The target is an acylphosphatase from Bacteroidota.

Target sequence: MKAVKISVRGKVQGVFFRASAKHQAKSLSLVGWCRNEADGSVLINIEGKEQDVNDFIDWCSLGPELSKVEEVMVELIPVTQGFEDFEIRR

Starting nanobody, numbered sequentially along the chain: QVQLVETGGGSVQAGDSLTLSCAASERINSNFLLGWYRQVPGKEREPVAALDGLDGSTNYADSVEGRFTISRDNAKNTMYLRMSSLKPEDTAVYYCAAGELVGPIRYITYWGQGTQVTVSS

The two are predicted to dock like this:
Amino acid sequence: MKAVKISVRGKVQGVFFRASAKHQAKSLSLVGWCRNEADGSVLINIEGKEQDVNDFIDWCSLGPELSKVEEVMVELIPVTQGFEDFEIRR
Amino acid sequence: QVQLVETGGGSVQAGDSLTLSCAASERINSNFLLGWYRQVPGKEREPVAALDGLDGSTNYADSVEGRFTISRDNAKNTMYLRMSSLKPEDTAVYYCAAGELVGPIRYITYWGQGTQVTVSS
Repeated sequence: MKAVKISVRGKVQGVFFRASAKHQAKSLSLVGWCRNEADGSVLINIEGKEQDVNDFIDWCSLGPELSKVEEVMVELIPVTQGFEDFEIRR
Repeated sequence: QVQLVETGGGSVQAGDSLTLSCAASERINSNFLLGWYRQVPGKEREPVAALDGLDGSTNYADSVEGRFTISRDNAKNTMYLRMSSLKPEDTAVYYCAAGELVGPIRYITYWGQGTQVTVSS
């Protein structure tokens, strides 16, 4: 089990990044949340099997079709086991 | 390979409703993130609505929330965008899209050729 906080920068808001992230996370059986940040980045908290978390991080560098990802910053965080699903937060 | 064809565009008056259709050449399953996008000449293409093939959830651009509804009919392999309370600002070419997950991290996005919606005041 691995948990990370991810900050994604670039042209990443208004391009369905959060909707795409939710689809990707659920397809990988990952739990957590994502939200748009006031500074234009997307913040993501995810938790699950280590390989699936790593695959999700790799996807963040690609992003959805209309995005332009410029930076992905990853911080390891403690596993909580406190999530049942992956949610988009406002 | 998925081919997408939009229909249902046209010219309407402000306040009218219009429903766009997007027929897919092949079966759309849970691996797809479905969507509608629009483009005003001289501007970048922007997202309008998304429908997650895995759980059926929907997301909308703020500018259309409460007025537009994305849906699908799996038997007809077609998705729809029902647009109500149309405004001149909704004038654009509308594209349907299907993002297929083809590996652990890779999406391939298929685009329709677009249908014009014109809303006169």

All structures and binding outcomes here are computed predictions, and none was measured in the lab.

## Threonine at 105

What does I105->T do in the binder's CDR3? Predicted binding stays about the same. Isoleucine rests against the target's D55, D58 and W59, while the smaller threonine only grazes D55, D58 and L62. The binder's Y107 also loses hold of target H23. The starting design remains the template, the best design so far, on which each mutant is built.

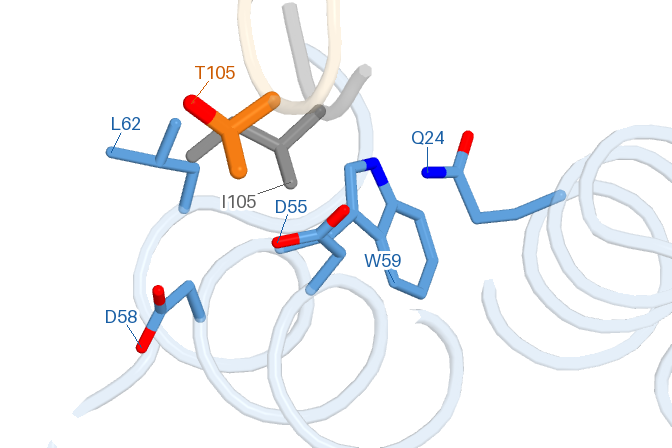
I105->T near target D55, D58 and W59, with the old side chain gray, the new one orange and target residues blue. Only one of the repeated predictions is pictured each time, with dashes for its possible hydrogen bonds; the text counts only contacts that most of the models share.

## Serine at 104

How does P104->S fare next door? The model ranks it about level with the template. Serine keeps proline's backbone hydrogen bond to target Q24 and its contact with target D55. Its added hydrogen bond to that aspartate brings no clear gain, so proline stays.

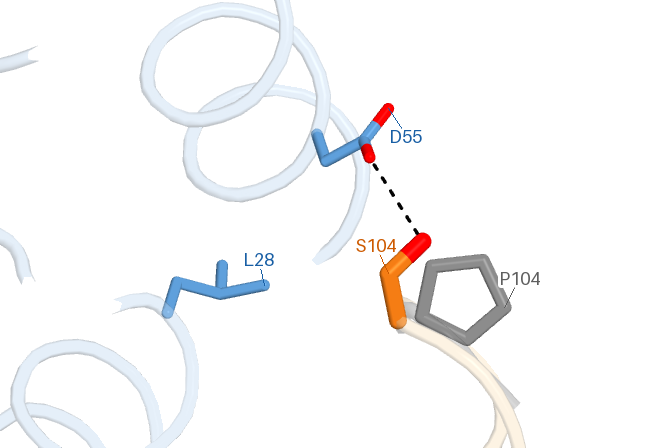
P104->S beside target L28 and D55.

## Aspartate at 50

What happens with A50->D in CDR2? This mutant is far less likely to bind, by the model, which cannot place it reliably. Alanine sits against target F16, and burying a charge beside that hydrophobic ring would probably be costly.

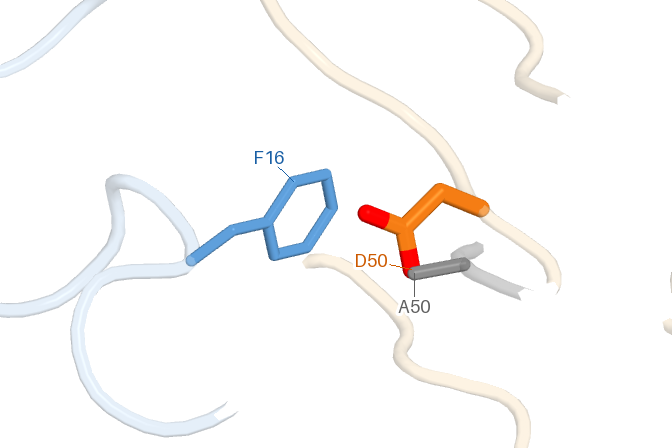
A50->D beside target F16.

## Leucine at 105

Does I105->L make a difference? Hardly any, in the prediction. Of isoleucine's target partners, leucine keeps only D58. The binder's L101 gains contact with target Q24, while its P104 and Y107 lose their hydrogen bonds to Q24 and H23. Isoleucine stays, though the position seems tolerant.

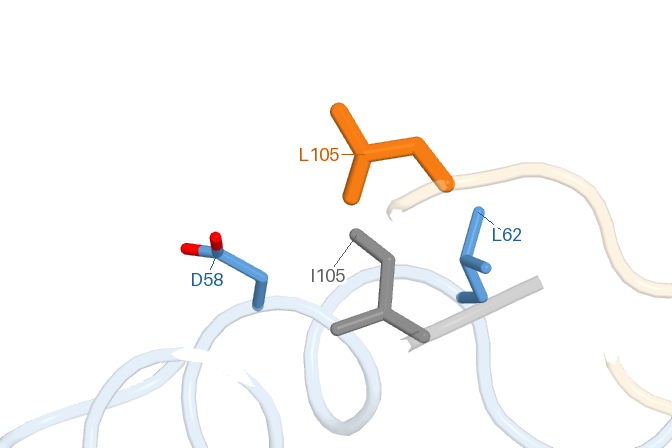
I105->L near target D58 and L62, with the old binder laid onto the new pose.

## Isoleucine at 109

What comes of T109->I in CDR3? The ranking is essentially unchanged. Both side chains lie against target E65, and the binder's Y37 loses contact with target F16. Threonine is kept.

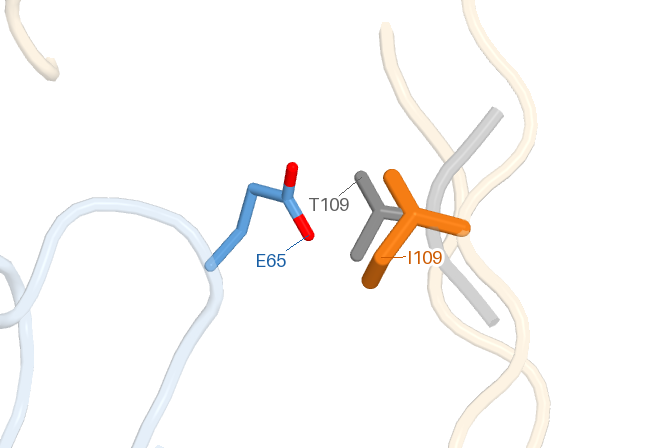
T109->I beside target E65.

## Tyrosine at 101

How does the model treat L101->Y in CDR3? It predicts similar binding. Leucine only brushes target Q24 and S27, whereas the larger tyrosine settles against Q24 and L28. Losses may offset that gain: the binder's P104 and Y107 give up their hydrogen bonds, and its I105 leaves target W59. The template stands.

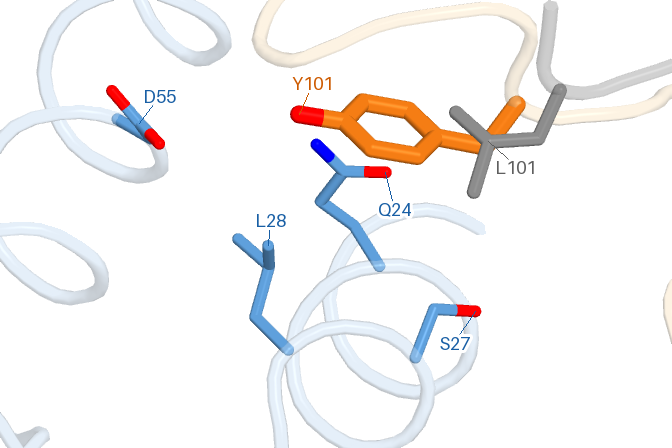
L101->Y among target Q24, S27, L28 and D55.

## Valine at 55

What about D55->V in the binder's CDR2? It is predicted to bind far worse, and no dependable pose emerges. The aspartate forms salt bridges with K22 and K26 on a target helix. Valine has no charge to offer these lysines, which likely explains the drop.

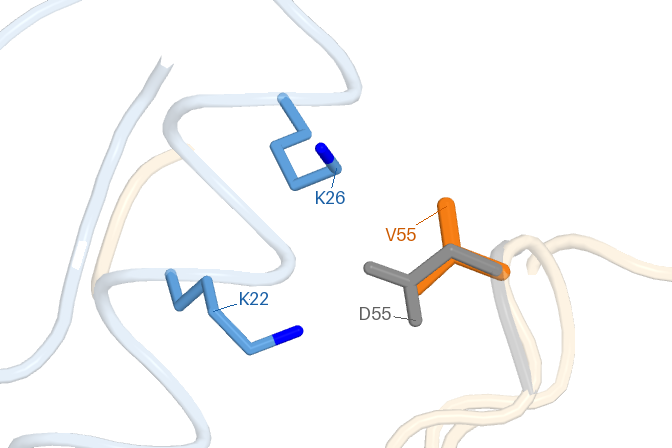
D55->V near target K22 and K26, with the mutant laid onto the template's pose.

## Tryptophan at 104

What is the effect of P104->W? The mutant ranks worse, and its placement is uncertain. Proline fits against target D55 while its backbone bonds to Q24. Since little serine was tolerated here, tryptophan may simply be too bulky.

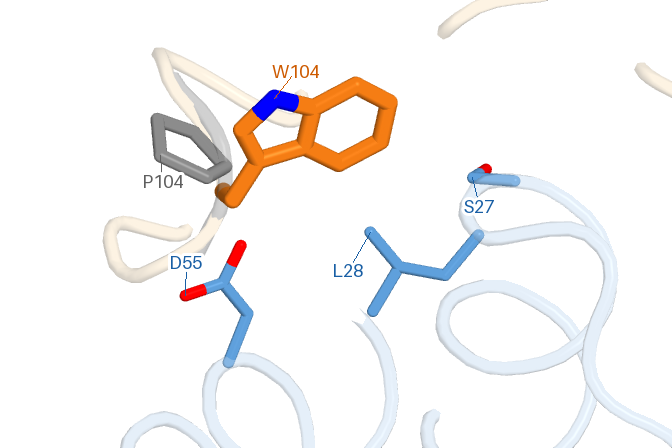
P104->W near target S27, L28 and D55.

## Methionine at 32

Does F32->M in CDR1 change anything? Predicted binding holds about steady. Each side chain only skims target H23, so the swap probably has little to act on. Phenylalanine stays.

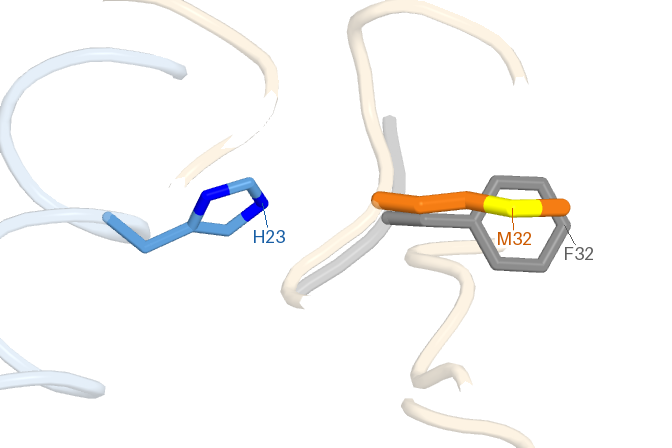
F32->M near target H23.

## Phenylalanine at 107

Where does Y107->F leave CDR3? The mutant is about as likely to bind, by the model. Removing the hydroxyl ends the hydrogen bond to target H23, but the ring still leans on that histidine, and the binder's L101 gains contact with target Q24. The bond looks dispensable in this template, which is retained.

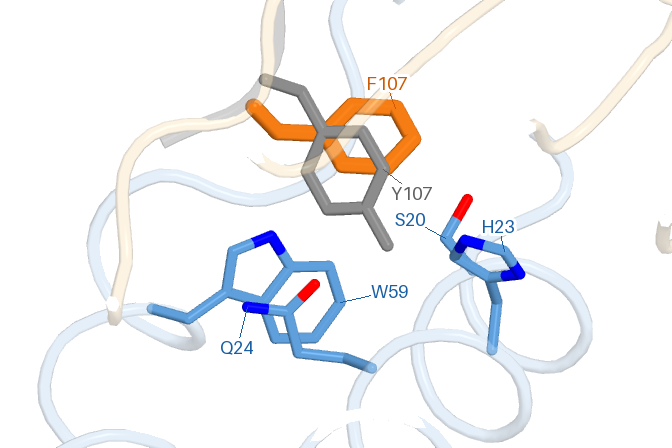
Y107->F among target S20, H23, Q24 and W59.

## Arginine at 99

What follows from G99->R in CDR3? It is predicted to stabilize the complex greatly. Glycine made no steady target contact, but arginine reaches out to hydrogen bond with target S20 and form a salt bridge with target E65. Its long, positive side chain seems well matched to these partners.

Other binder residues adjust too. Y107 trades target H23 for a hydrogen bond to the backbone of G63, L101 takes up contact with H23, and P47 gains target L66 while Y37 loses F16. This mutant becomes the template.

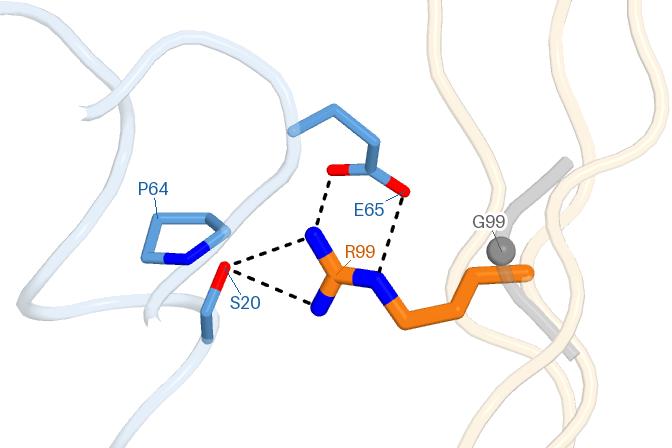
G99->R with target S20, P64 and E65.

## Isoleucine at 107

With R99 in place, how does Y107->I do? It ranks far worse. Tyrosine now lies against target W59, L62 and E65 and bonds to the G63 backbone, while isoleucine keeps only W59. The binder's R99 also loses its salt bridge, and its L101 shifts from target H23 to Q24. The ring may help organize this part of the interface.

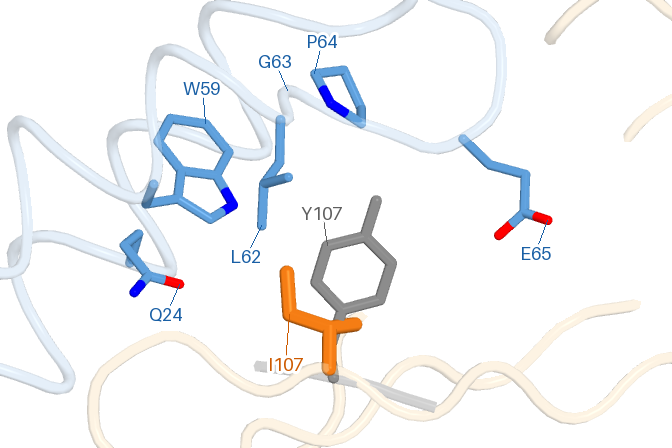
Y107->I among target W59, L62, G63 and E65.

## Serine at 55

What does the binder's D55->S do? Binding becomes far less likely, by the model, with no trustworthy pose. Serine is polar, but like valine it cannot form salt bridges with target K22 and K26. Together, these mutants suggest that the negative charge is what counts.

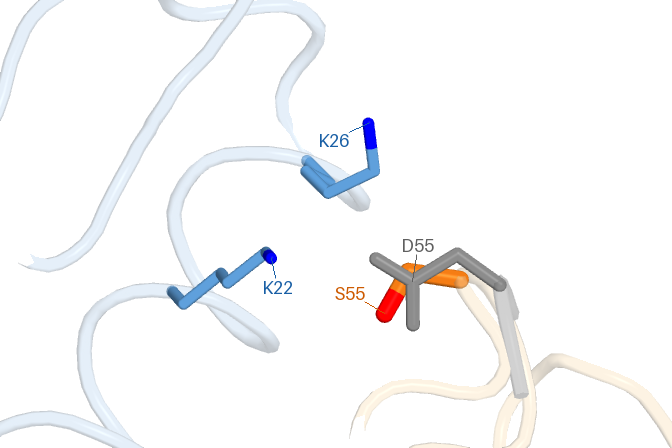
D55->S near target K22 and K26.

## Leucine at 59

How does N59->L play out in CDR2? It is predicted to destabilize the complex severely. Leucine touches target A19 just as asparagine does, and the binder's Y37 even regains target F16. The contacts do not explain this loss.

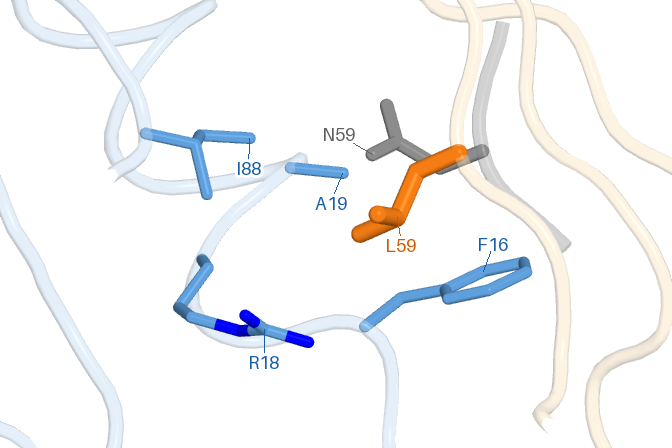
N59->L among target F16, R18, A19 and I88.

## Glutamate at 54

What happens to CDR2 with L54->E? Predicted binding is far worse. Leucine covers target H23, K26 and S27, while glutamate only grazes K26 despite their opposite charges. The binder's D52 loses its salt bridge to target K22 and its hold on H23, although R99 gains target P64. Another acid beside the binder's D52 and D55 may unsettle the loop as well as removing hydrophobic packing.

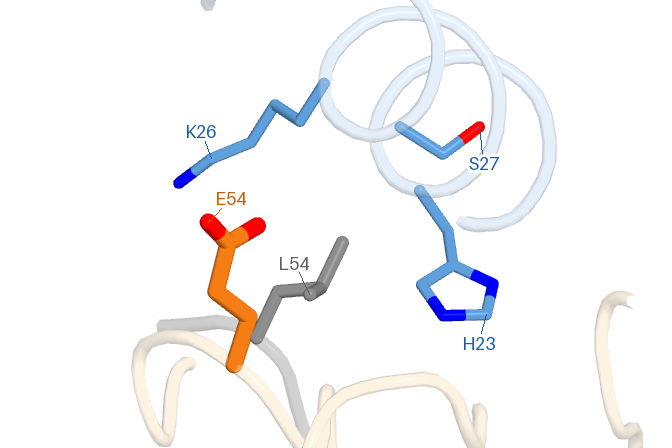
L54->E near target H23, K26 and S27.

## Valine at 109

Does T109->V matter? Yes, it ranks worse. In this template, threonine hydrogen bonds to target E65, which valine can only touch. The binder's Y107 loses E65 too, and new contacts, including a bond from its Y37 to that glutamate, do not compensate. Isoleucine may have been tolerated earlier because threonine had not yet formed its bond.

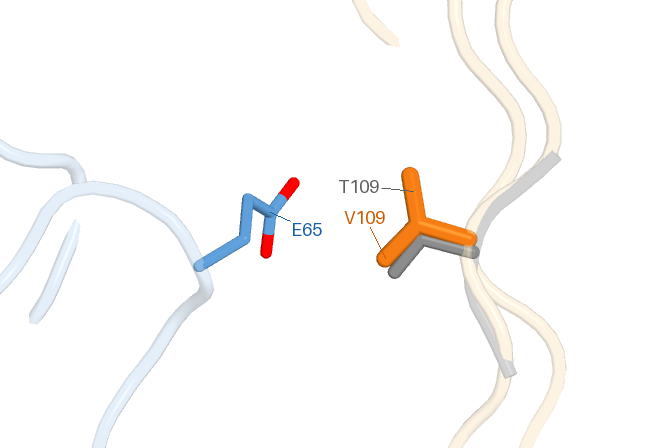
T109->V beside target E65.

## Isoleucine at 54

What does L54->I bring? The mutant is predicted to bind better and becomes the template. Isoleucine meets the same target residues as leucine, H23, K26 and S27, so the contacts alone do not explain the gain. Its branching may fit the helix more snugly while keeping the position hydrophobic.

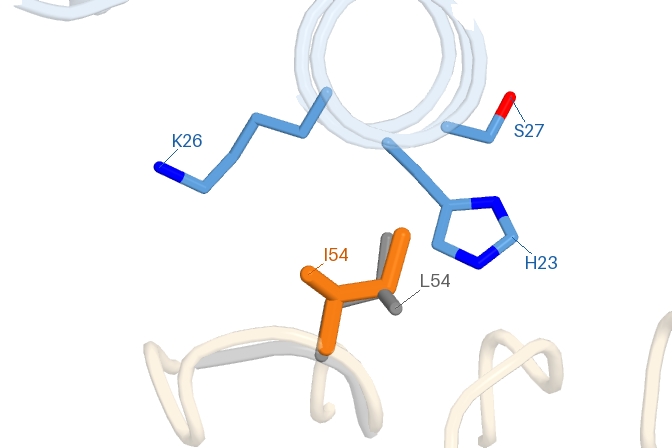
L54->I against target H23, K26 and S27.

## Phenylalanine at 33

How does L33->F fare in CDR1? It is more likely to bind, by the model, and is carried forward. Phenylalanine keeps leucine's contacts with target S20 and H23 and extends to A19, while the binder's Y107 gains packing against target G63. The broader ring probably covers more of the helix surface.

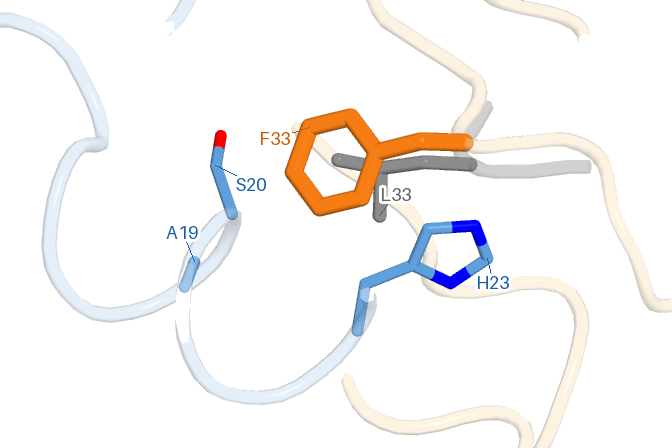
L33->F against target A19, S20 and H23.

## What this target wants

The best design combines G99->R, L54->I and L33->F. It ranks far better than the start, and its predicted interface is confident.

Final sequence: QVQLVETGGGSVQAGDSLTLSCAASERINSNFFLGWYRQVPGKEREPVAALDGIDGSTNYADSVEGRFTISRDNAKNTMYLRMSSLKPEDTAVYYCAARELVGPIRYITYWGQGTQVTVSS

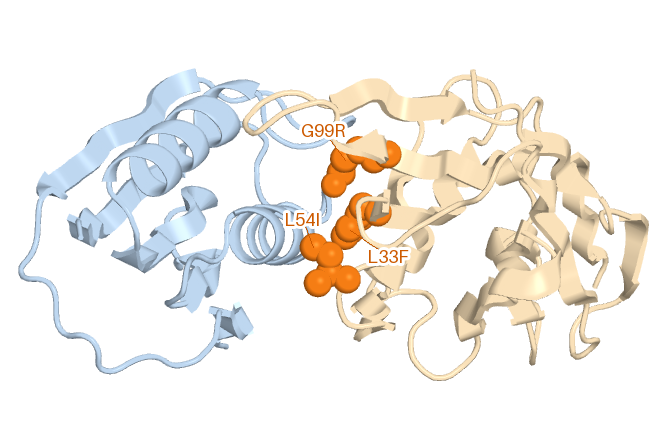
The final complex, with the target pale blue, the binder pale orange and side chains that differ from the start as orange spheres.

Along the target helix from A19 to S27, the predictions favor hydrophobic packing beside matched charges. On the binder, that means an aromatic ring at 33, isoleucine at 54, and aspartate at 55, which joins D52 in pairing with the target's lysines.

Around target E65, they favor arginine at binder position 99, which also reaches target S20. With that arginine present, tyrosine at 107 and a hydrogen-bonding threonine at 109 are preferred. Near target F16 and A19, the binder's small, nonpolar A50 and its N59 are best kept.

Binder positions 32, 101 and 105 tolerated the swaps tried on the starting design. The predictions argue against acids at 50 or 54, removing the charge at 55, leucine at 59, a bulky residue at 104 and losing the ring at 107.